# Designing a minibinder for a hemerythrin domain protein

The target is a hemerythrin HHE cation binding domain-containing protein from Burkholderiales.

Target sequence: MSTVPASLHASPAAGYDSPFEMLTSCHERVERMLGLLERLSAHVARHGADTNARSAAGDLLRYFDLAAPHHHEDEERHVLPRLVASGHAALAERLRGEHRRMDQLWRDLRPLLVAVTEGHAPAAGLPDVEGYCALYRAHIVAEEAHAYPLTQPMLDATALHAMGEEMARRRGVR

Starting binder: MFKTEDEFIEYLRENVKKEPPGGRVIFFVDMAYLFMGALSEEERLKAYERLREELPKYFSEEEFERILEFVERH

A model of the two together, with the target as the first chain:
Amino acid sequence: MSTVPASLHASPAAGYDSPFEMLTSCHERVERMLGLLERLSAHVARHGADTNARSAAGDLLRYFDLAAPHHHEDEERHVLPRLVASGHAALAERLRGEHRRMDQLWRDLRPLLVAVTEGHAPAAGLPDVEGYCALYRAHIVAEEAHAYPLTQPMLDATALHAMGEEMARRRGVR
Amino acid sequence: MFKTEDEFIEYLRENVKKEPPGGRVIFFVDMAYLFMGALSEEERLKAYERLREELPKYFSEEEFERILEFVERH
């Protein structure tokens, strides 16, 4: 039943040994930013592009332009290929396609947020926000319910550490 | 999102401990450091000075050195 955990035999600074927890934390940050985007949409409809709206739009642009693509690349490098190798190519293709659709929806939404940062409330509001957030949340559910559990067991301790290190290195913090 | 150095440092303090060990580094890049871009140049300089004091409270010595290298490059 009980076995000696590997951590009892090696106690390095093991900050990068849990890449799937790191991915789940990224999802929590994405969810917080999706919530901000929904609140911004409602705020702009009622109050226009005031100082608070402009600040929130700037935060959203910085996040989804830069941090969210890092997260998608984490998955496309480390998770999707292993889904294919484990016989789940259809799920991998679906998830990759969802990343591309999210990219397109962001390209459509982005100019509206830029207008908000400039003090201009778009006449039609932010209509793509609802669809963008729904796609993203369903995508996260599929990853946590299926993609991550199917792929995590394929990595031994060395591979887990290498994955976490690559994630940090690609962000420039290696 | 942040108008002052104090607001940024409080955000860092409130949120970094919520992360798993490796996640603190990713959190810094994806959220805390990214939002430093919202600060004025003056407030960013103050934030950099505070980072040297705050980062050791939350990061291992190895992580702290990597983060400083990251900050210097960007």

All structures and binding outcomes here are computed predictions, not laboratory measurements.

## The N-terminus, the loop before helix 2 and the interface edges

In the starting binder, the backbone of Met1 hydrogen-bonds to target Ser55 and Asp59, and Pro20 rests against target Glu21. Would you estimate that Met1Phe with Pro20Gly strengthens, weakens or preserves binding?

Prediction: Weakens it greatly, by this estimate, and no reliable binding arrangement emerges. Glycine may loosen a loop that proline stiffens, though either change could be responsible. The starting binder remains the working design, which is replaced only when a mutant improves on it.

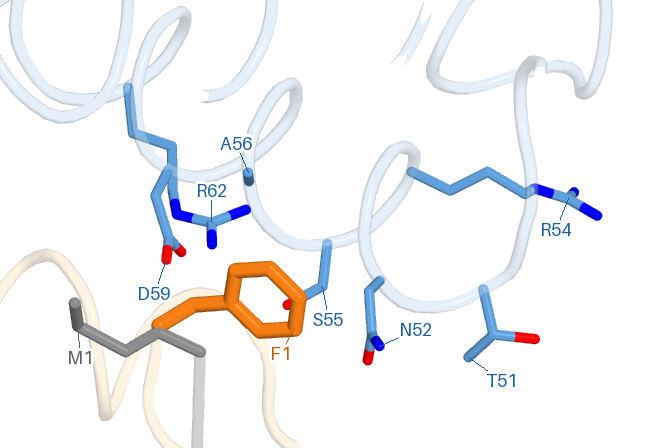
Met1Phe laid onto the earlier pose, with the old side chain gray, the new one orange and target residues, including Ser55 and Asp59, blue. These views use one predicted model apiece and draw its polar contacts as dashes; some don't hold up in repeat predictions, and the text doesn't count them.

Binder Glu41, in helix 3, has no steady target contact. Can you tell whether Glu41Pro damages the interface when paired with Met1Glu, beside target Ser55 and Asp59?

Prediction: Yes, binding likely suffers badly, and the mutant cannot be placed with confidence. Glutamate might repel target Asp59, and proline might disturb helix 3, but their effects cannot be separated.

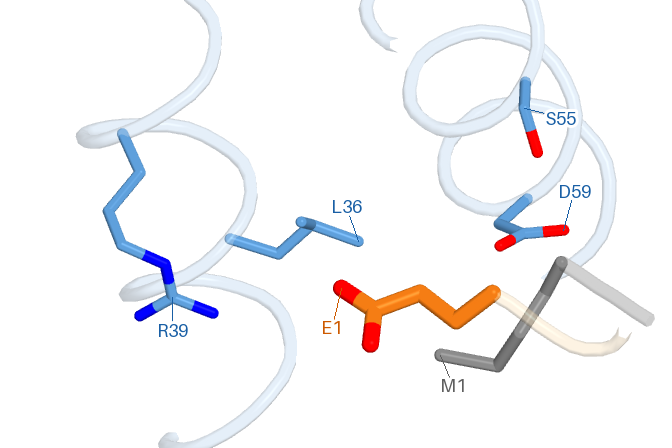
Met1Glu laid onto the earlier pose, near target Leu36, Arg39, Ser55 and Asp59.

Binder Ala38 in helix 2 grazes target Arg62, while binder Arg66 in helix 4 lies against target Val173 and Arg174. Does Ala38Trp with Arg66Gln bring stronger binding than the working design's?

Prediction: No, modelled binding weakens. Trp38 reaches target Ser55, and Gln66 keeps the old packing while hydrogen-bonding to target Tyr16 and the Arg174 backbone. However, binder Val29 loses touch with target Val173. The added contacts apparently fail to repay what the pair costs.

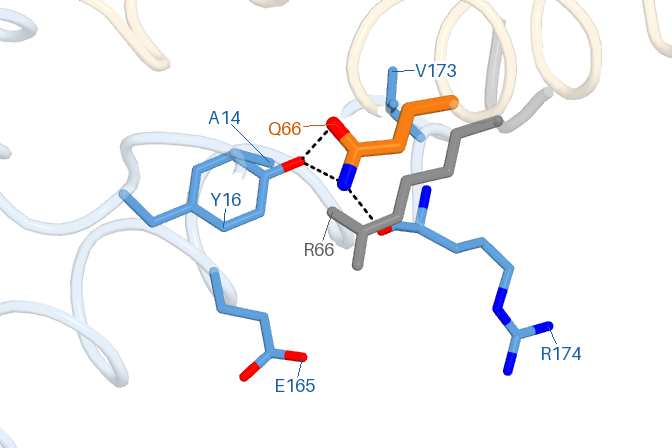
Arg66Gln beside target Tyr16, Val173 and Arg174.

Does Pro20Ala alone, at the loop position touching target Glu21, enhance binding?

Prediction: No, it sharply reduces predicted binding, leaving no dependable pose. Proline's ring probably shapes the approach to helix 2 as neither alanine nor glycine can.

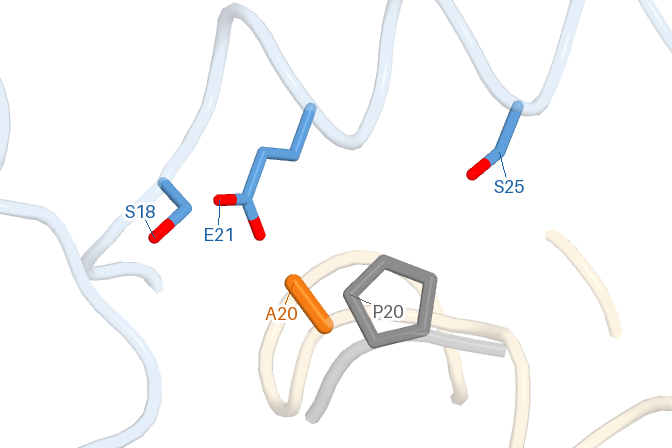
Pro20Ala near target Ser18, Glu21 and Ser25.

## Helix 2 and its surroundings

The binder's loop residue Glu19 hydrogen-bonds to target Ser25 and forms a salt bridge with target Arg29. In helix 2, Leu34 leans on target Arg62 and Leu66. What is your best estimate: does Glu19Tyr with Leu34Ala strengthen, weaken or preserve binding?

Prediction: Weakens it severely, by this estimate, with no convincing complex. The mutant gives up both a charge pair and nonpolar bulk, and either loss might be enough.

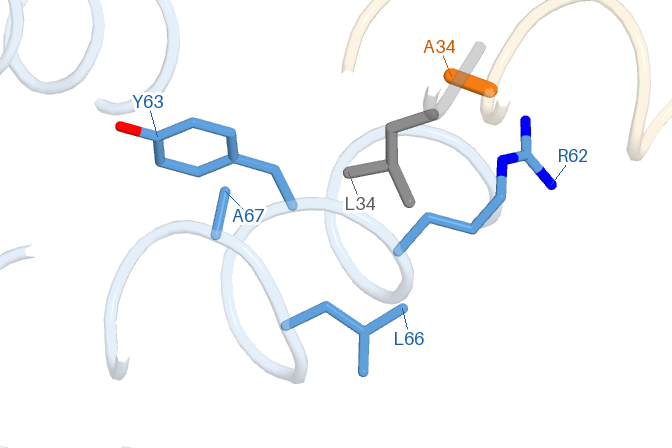
Leu34Ala laid onto the earlier pose, by target Arg62, Tyr63, Leu66 and Ala67.

Would you say that Ala38Ser, where the binder only brushes target Arg62, damages the interface?

Prediction: Yes, binding likely suffers greatly, and the binder's position becomes uncertain. So faint a contact does not explain this, although serine's lower preference for helices may contribute.

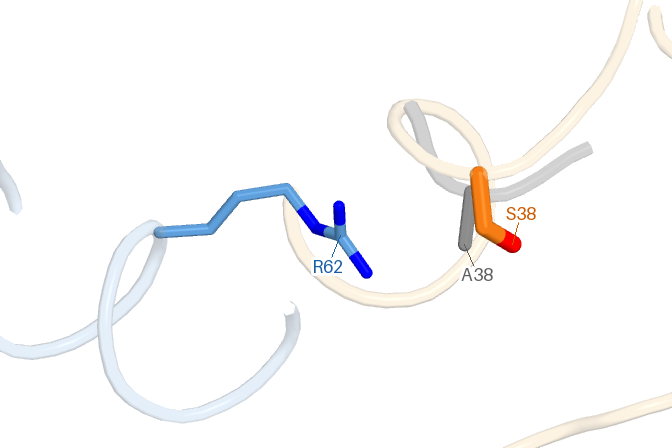
Ala38Ser next to target Arg62.

Does Leu34Tyr, replacing the leucine against target Arg62 and Leu66, bring about stronger binding?

Prediction: No, computed binding is far weaker, and no clear pose appears. A long aromatic side chain tipped with a hydroxyl may fit poorly in a space that accepts leucine.

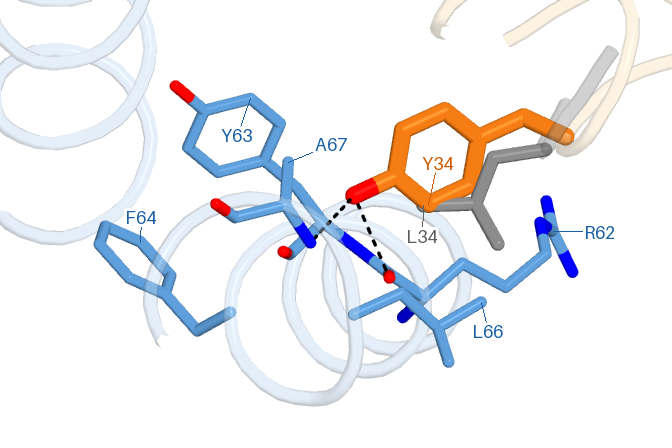
Leu34Tyr among target Arg62, Tyr63, Leu66 and Ala67.

Binder Ile26, in helix 2, nestles among target Met22, Met167, Ala168 and Arg171. Does the Ile26Glu mutant enhance binding?

Prediction: No, expected binding falls steeply, and the mutant finds no settled position. Burying a carboxylate in this mostly nonpolar patch is probably costly, even with an arginine nearby.

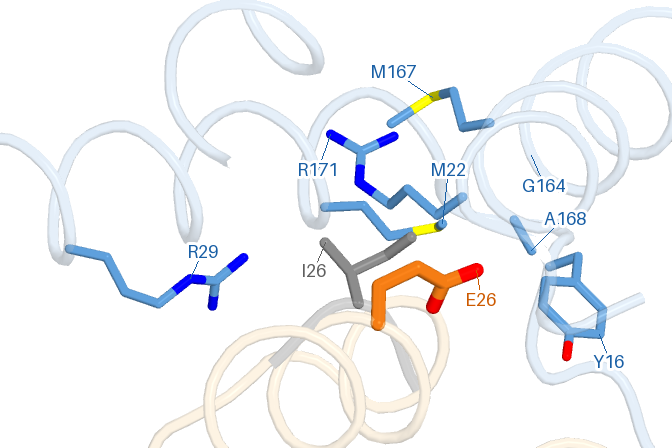
Ile26Glu laid onto the earlier pose, among target Met22, Met167, Ala168 and Arg171.

Binder Val29, in helix 2, touches target Arg171 and Val173, whereas binder Glu72, in helix 4, makes no lasting contact. Do you expect Val29Ala with Glu72Lys to strengthen, weaken or preserve binding?

Prediction: Strengthens it, by this estimate. Ala29 keeps valine's partners, and Lys72 has no steady partner on the target. Nearby, binder Tyr33 gains packing against target Ala67 and a hydrogen bond from its own backbone to target Arg62. The small, helix-favoring alanine may let helix 2 settle better, though the charge reversal could also matter. Both changes enter the working design.

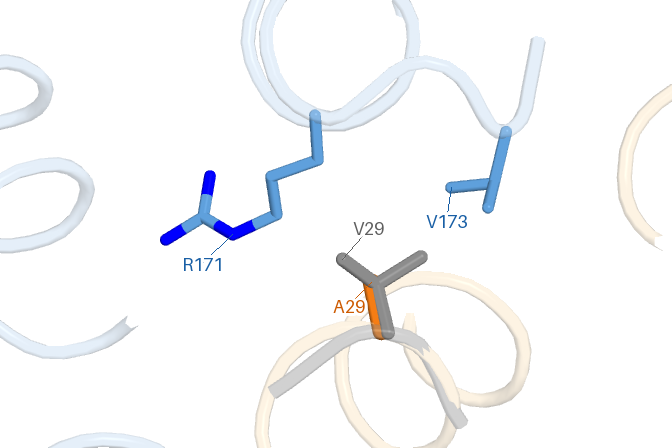
Val29Ala facing target Arg171 and Val173.

In this working design, binder Leu34 sits against target Met33, Asp59 and Tyr63. Can you tell whether Leu34Ile damages the interface?

Prediction: No, it likely benefits binding. Ile34 retains those neighbors, and its backbone hydrogen-bonds to target Arg62, although binder Ala29 loses contact with target Arg171. Isoleucine matches leucine in size but branches closer to the backbone, so the gain probably comes from shape. The working design takes on Ile34.

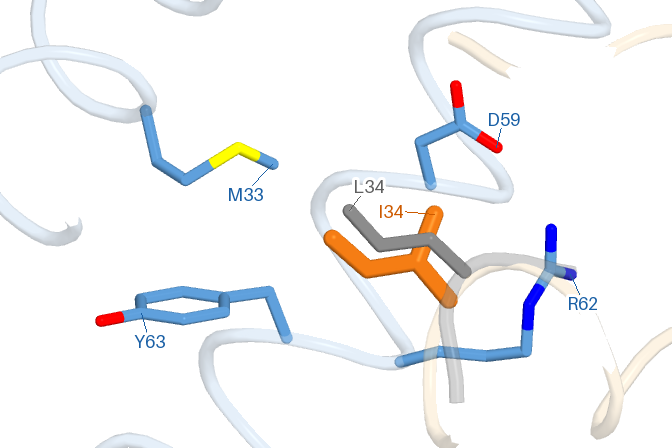
Leu34Ile with target Met33, Asp59, Arg62 and Tyr63.

Does Ile34Tyr, at that same site against target Met33, Asp59, Arg62 and Tyr63, give stronger binding than the working design's?

Prediction: No, predicted binding weakens drastically, with no trustworthy arrangement. Tyrosine fares poorly in place of either leucine or isoleucine, suggesting that the site prefers a compact aliphatic group.

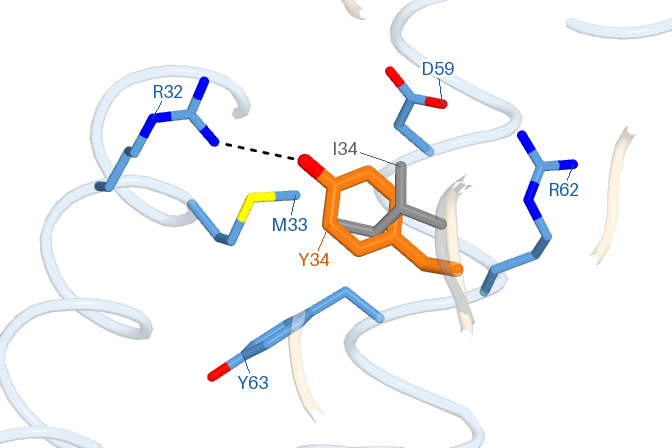
Ile34Tyr near target Met33, Asp59, Arg62 and Tyr63.

## Helix 4 and neighboring positions

Binder Arg73, near the end of helix 4, hydrogen-bonds to the backbone of target Gly172. Does Arg73Pro enhance binding?

Prediction: No, it greatly reduces modelled binding, and the pose is left unresolved. Proline cannot donate that hydrogen bond and may also fray the helix end.

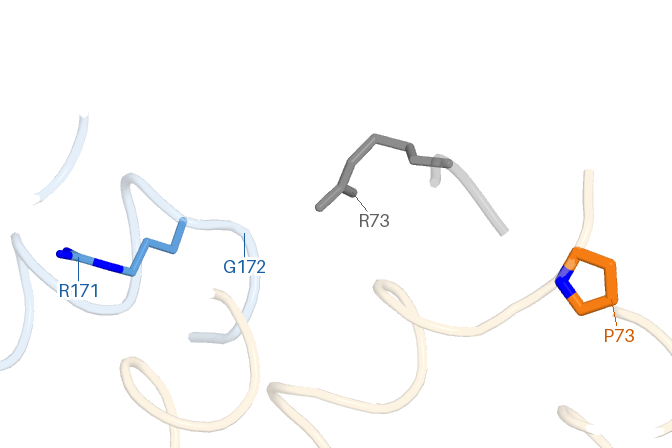
Arg73Pro laid onto the earlier pose, beside target Arg171 and Gly172.

Binder Tyr33, in helix 2, lies across target Leu66, Ala67 and His70 and hydrogen-bonds to the histidine. Binder Glu63, in helix 4, hydrogen-bonds to target Tyr16. Would you estimate that Tyr33Lys with Glu63Asp strengthens, weakens or preserves binding?

Prediction: Weakens it greatly, by this estimate. The binder adopts a different pose, with Lys33 near the likewise positive target Arg46 and Asp63 lacking a steady contact. Losing the aromatic ring, shortening the acid, or both may undermine the original fit.

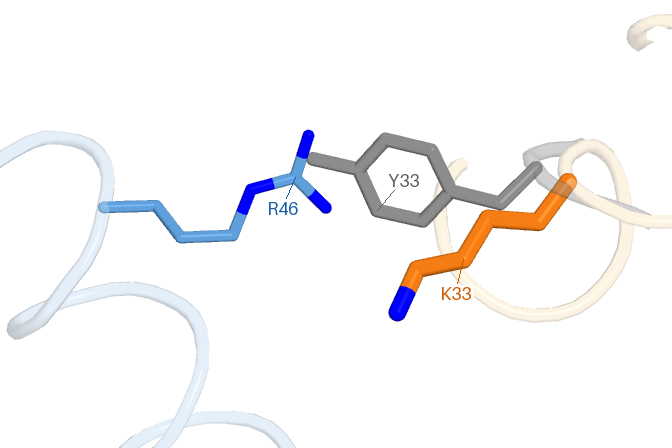
Tyr33Lys near target Arg46, with the old binder laid onto the new pose.

Binder Ser60, in the loop before helix 4, has no consistent contact with the target. Would you say Ser60Trp damages the interface?

Prediction: Yes, binding likely suffers heavily, and no credible complex emerges. The contacts offer no explanation, though the loop may tolerate so large a residue poorly.

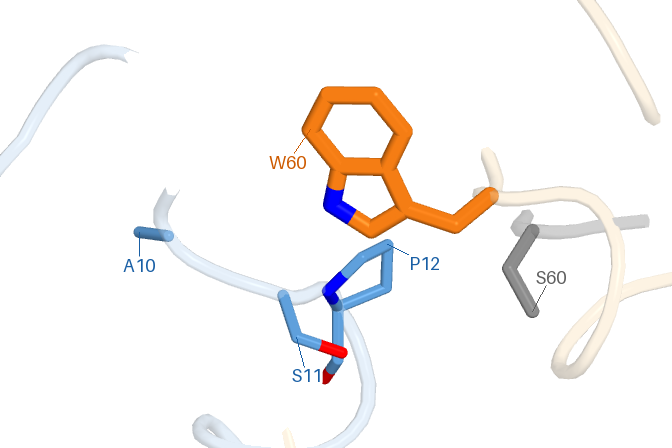
Ser60Trp laid onto the earlier pose, near target Ala10, Ser11 and Pro12.

## The chain ends and the face of helix 2

Binder Met1 now touches target Arg32 and hydrogen-bonds through its backbone to target Asp59. Binder Pro21 opens helix 2 against target Gly15. Does Met1Tyr with Pro21His bring about stronger binding?

Prediction: No, computed binding is much weaker, and the placement is unreliable. Histidine could crowd the close approach to target Gly15, but tyrosine may share the blame.

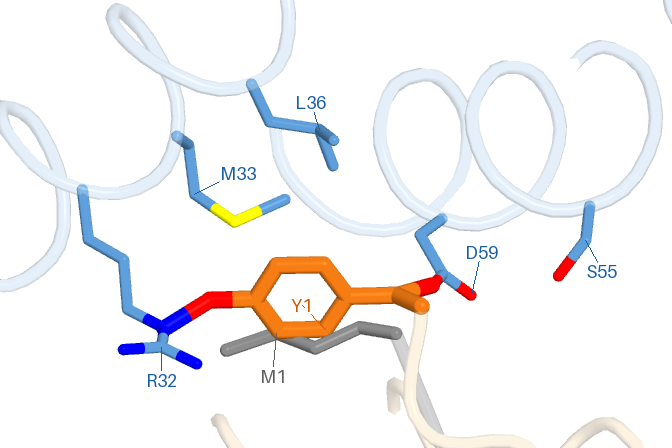
Met1Tyr near target Arg32, Leu36, Ser55 and Asp59.

Binder Phe70, in helix 4, presses against target Val173. Does the Phe70Val mutant enhance binding?

Prediction: No, it reduces expected binding by a wide margin. Val70 only skims target Arg171, Gly172 and Val173, and binder Arg73 loses its bond to target Gly172. Binder Ile26, Ala29 and Arg66 gain contacts with target Met22, Arg171 and the Arg174 backbone, respectively, without making up the loss. Valine is probably too short to replace the ring.

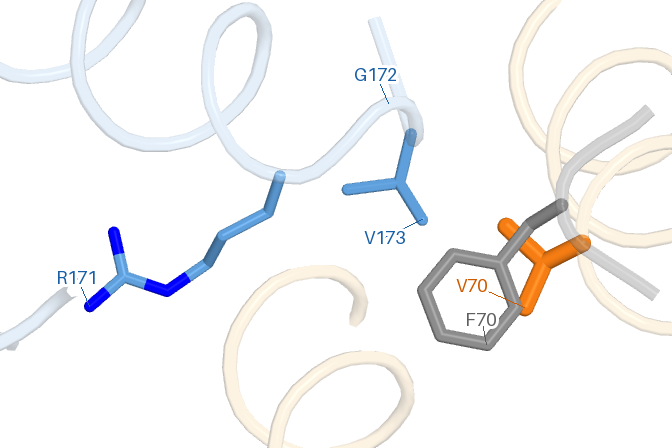
Phe70Val opposite target Arg171, Gly172 and Val173.

Binder Phe28, in helix 2, makes only glancing contact with target Val173. What is your best estimate: does Phe28Trp strengthen, weaken or preserve binding?

Prediction: Weakens it severely, by this estimate, leaving no well-defined pose. That slight contact does not account for the result. The larger ring might disturb the binder's own packing.

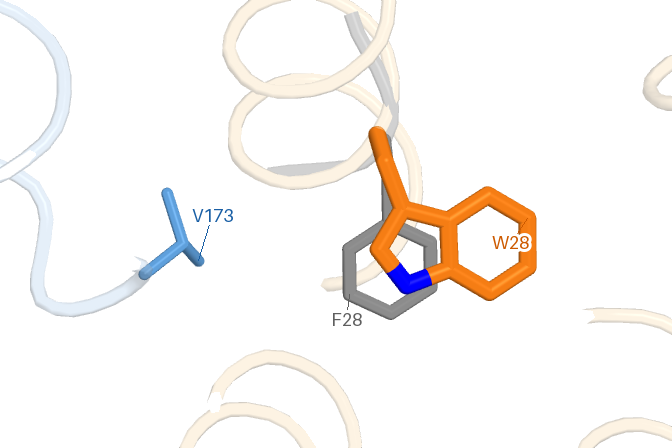
Phe28Trp near target Val173.

Binder Ile34 meets target Met33, Asp59 and Tyr63, with a backbone hydrogen bond to target Arg62, while binder Ser60 has no steady partner. Can you tell whether Ile34Leu with Ser60Thr damages the interface?

Prediction: Yes, binding likely suffers. Leu34 keeps target Met33 and Asp59 but loses Tyr63 and the bond to Arg62, and binder Thr60 makes no lasting contact. Binder Ile26 and Ala29 pick up target Met22 and Arg171, respectively. The decline fits the earlier benefit of Leu34Ile alone, though threonine may contribute.

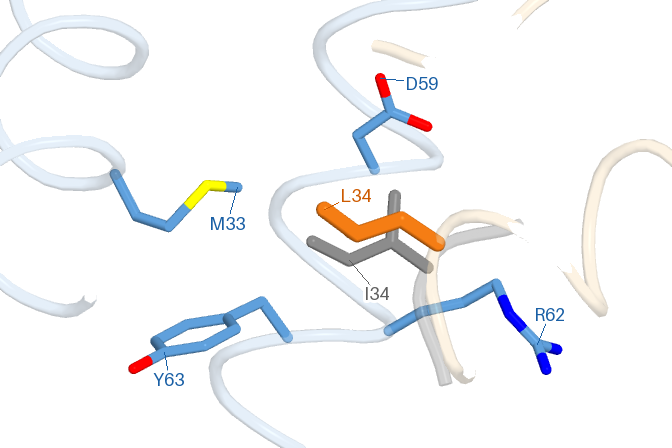
Ile34Leu with target Met33, Asp59, Arg62 and Tyr63.

## The whole interface

The best design carries Val29Ala, Leu34Ile and Glu72Lys. It is predicted to bind far better than the starting binder, with a confidently modelled interface.

Its sequence: MFKTEDEFIEYLRENVKKEPPGGRVIFFADMAYIFMGALSEEERLKAYERLREELPKYFSEEEFERILEFVKRH

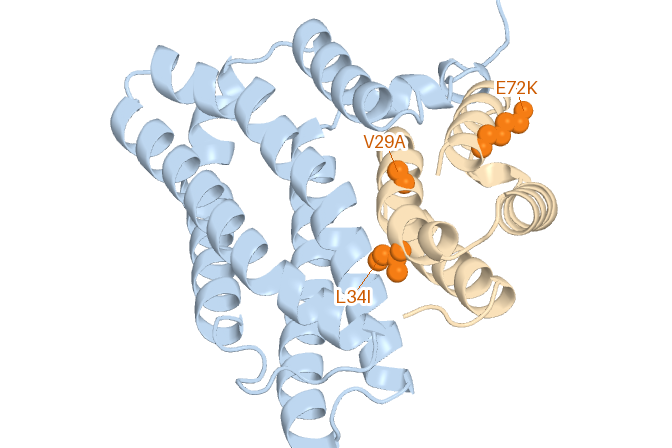
The whole complex, with the target pale blue, the binder pale orange and the changed side chains Ala29, Ile34 and Lys72 as orange spheres.

The predictions favor a binder whose helix 2 combines nonpolar packing with well-placed charge. Ile26 sits against target Met167, Ala168 and Arg171, and binder Asp30 forms salt bridges with target Arg29 and Arg171. Binder Tyr33 covers target Leu66, Ala67 and His70. At binder position 34, isoleucine suits the patch around target Met33 and Tyr63 better than leucine, and far better than tyrosine. Binder Ala29 and Lys72 are favored as a pair, with their separate roles unknown.

On one flank, the favored binder keeps a rigid Pro20, an acidic Glu19 facing target Arg29, and Pro21 and Gly22 close against target Gly15. On the other, it holds the target loop from Gly172 to Arg174 with an aromatic Phe70, a hydrogen-bond donor at Arg73, packing from Arg66 and a salt bridge from Glu62.

In the binder, the predictions argue against negative charge at position 26, a small side chain at 70, proline at 73 and the loss of proline at 20. They also favor keeping Phe28, Ala38 and Ser60, where a single change can be very costly despite little or no contact with the target.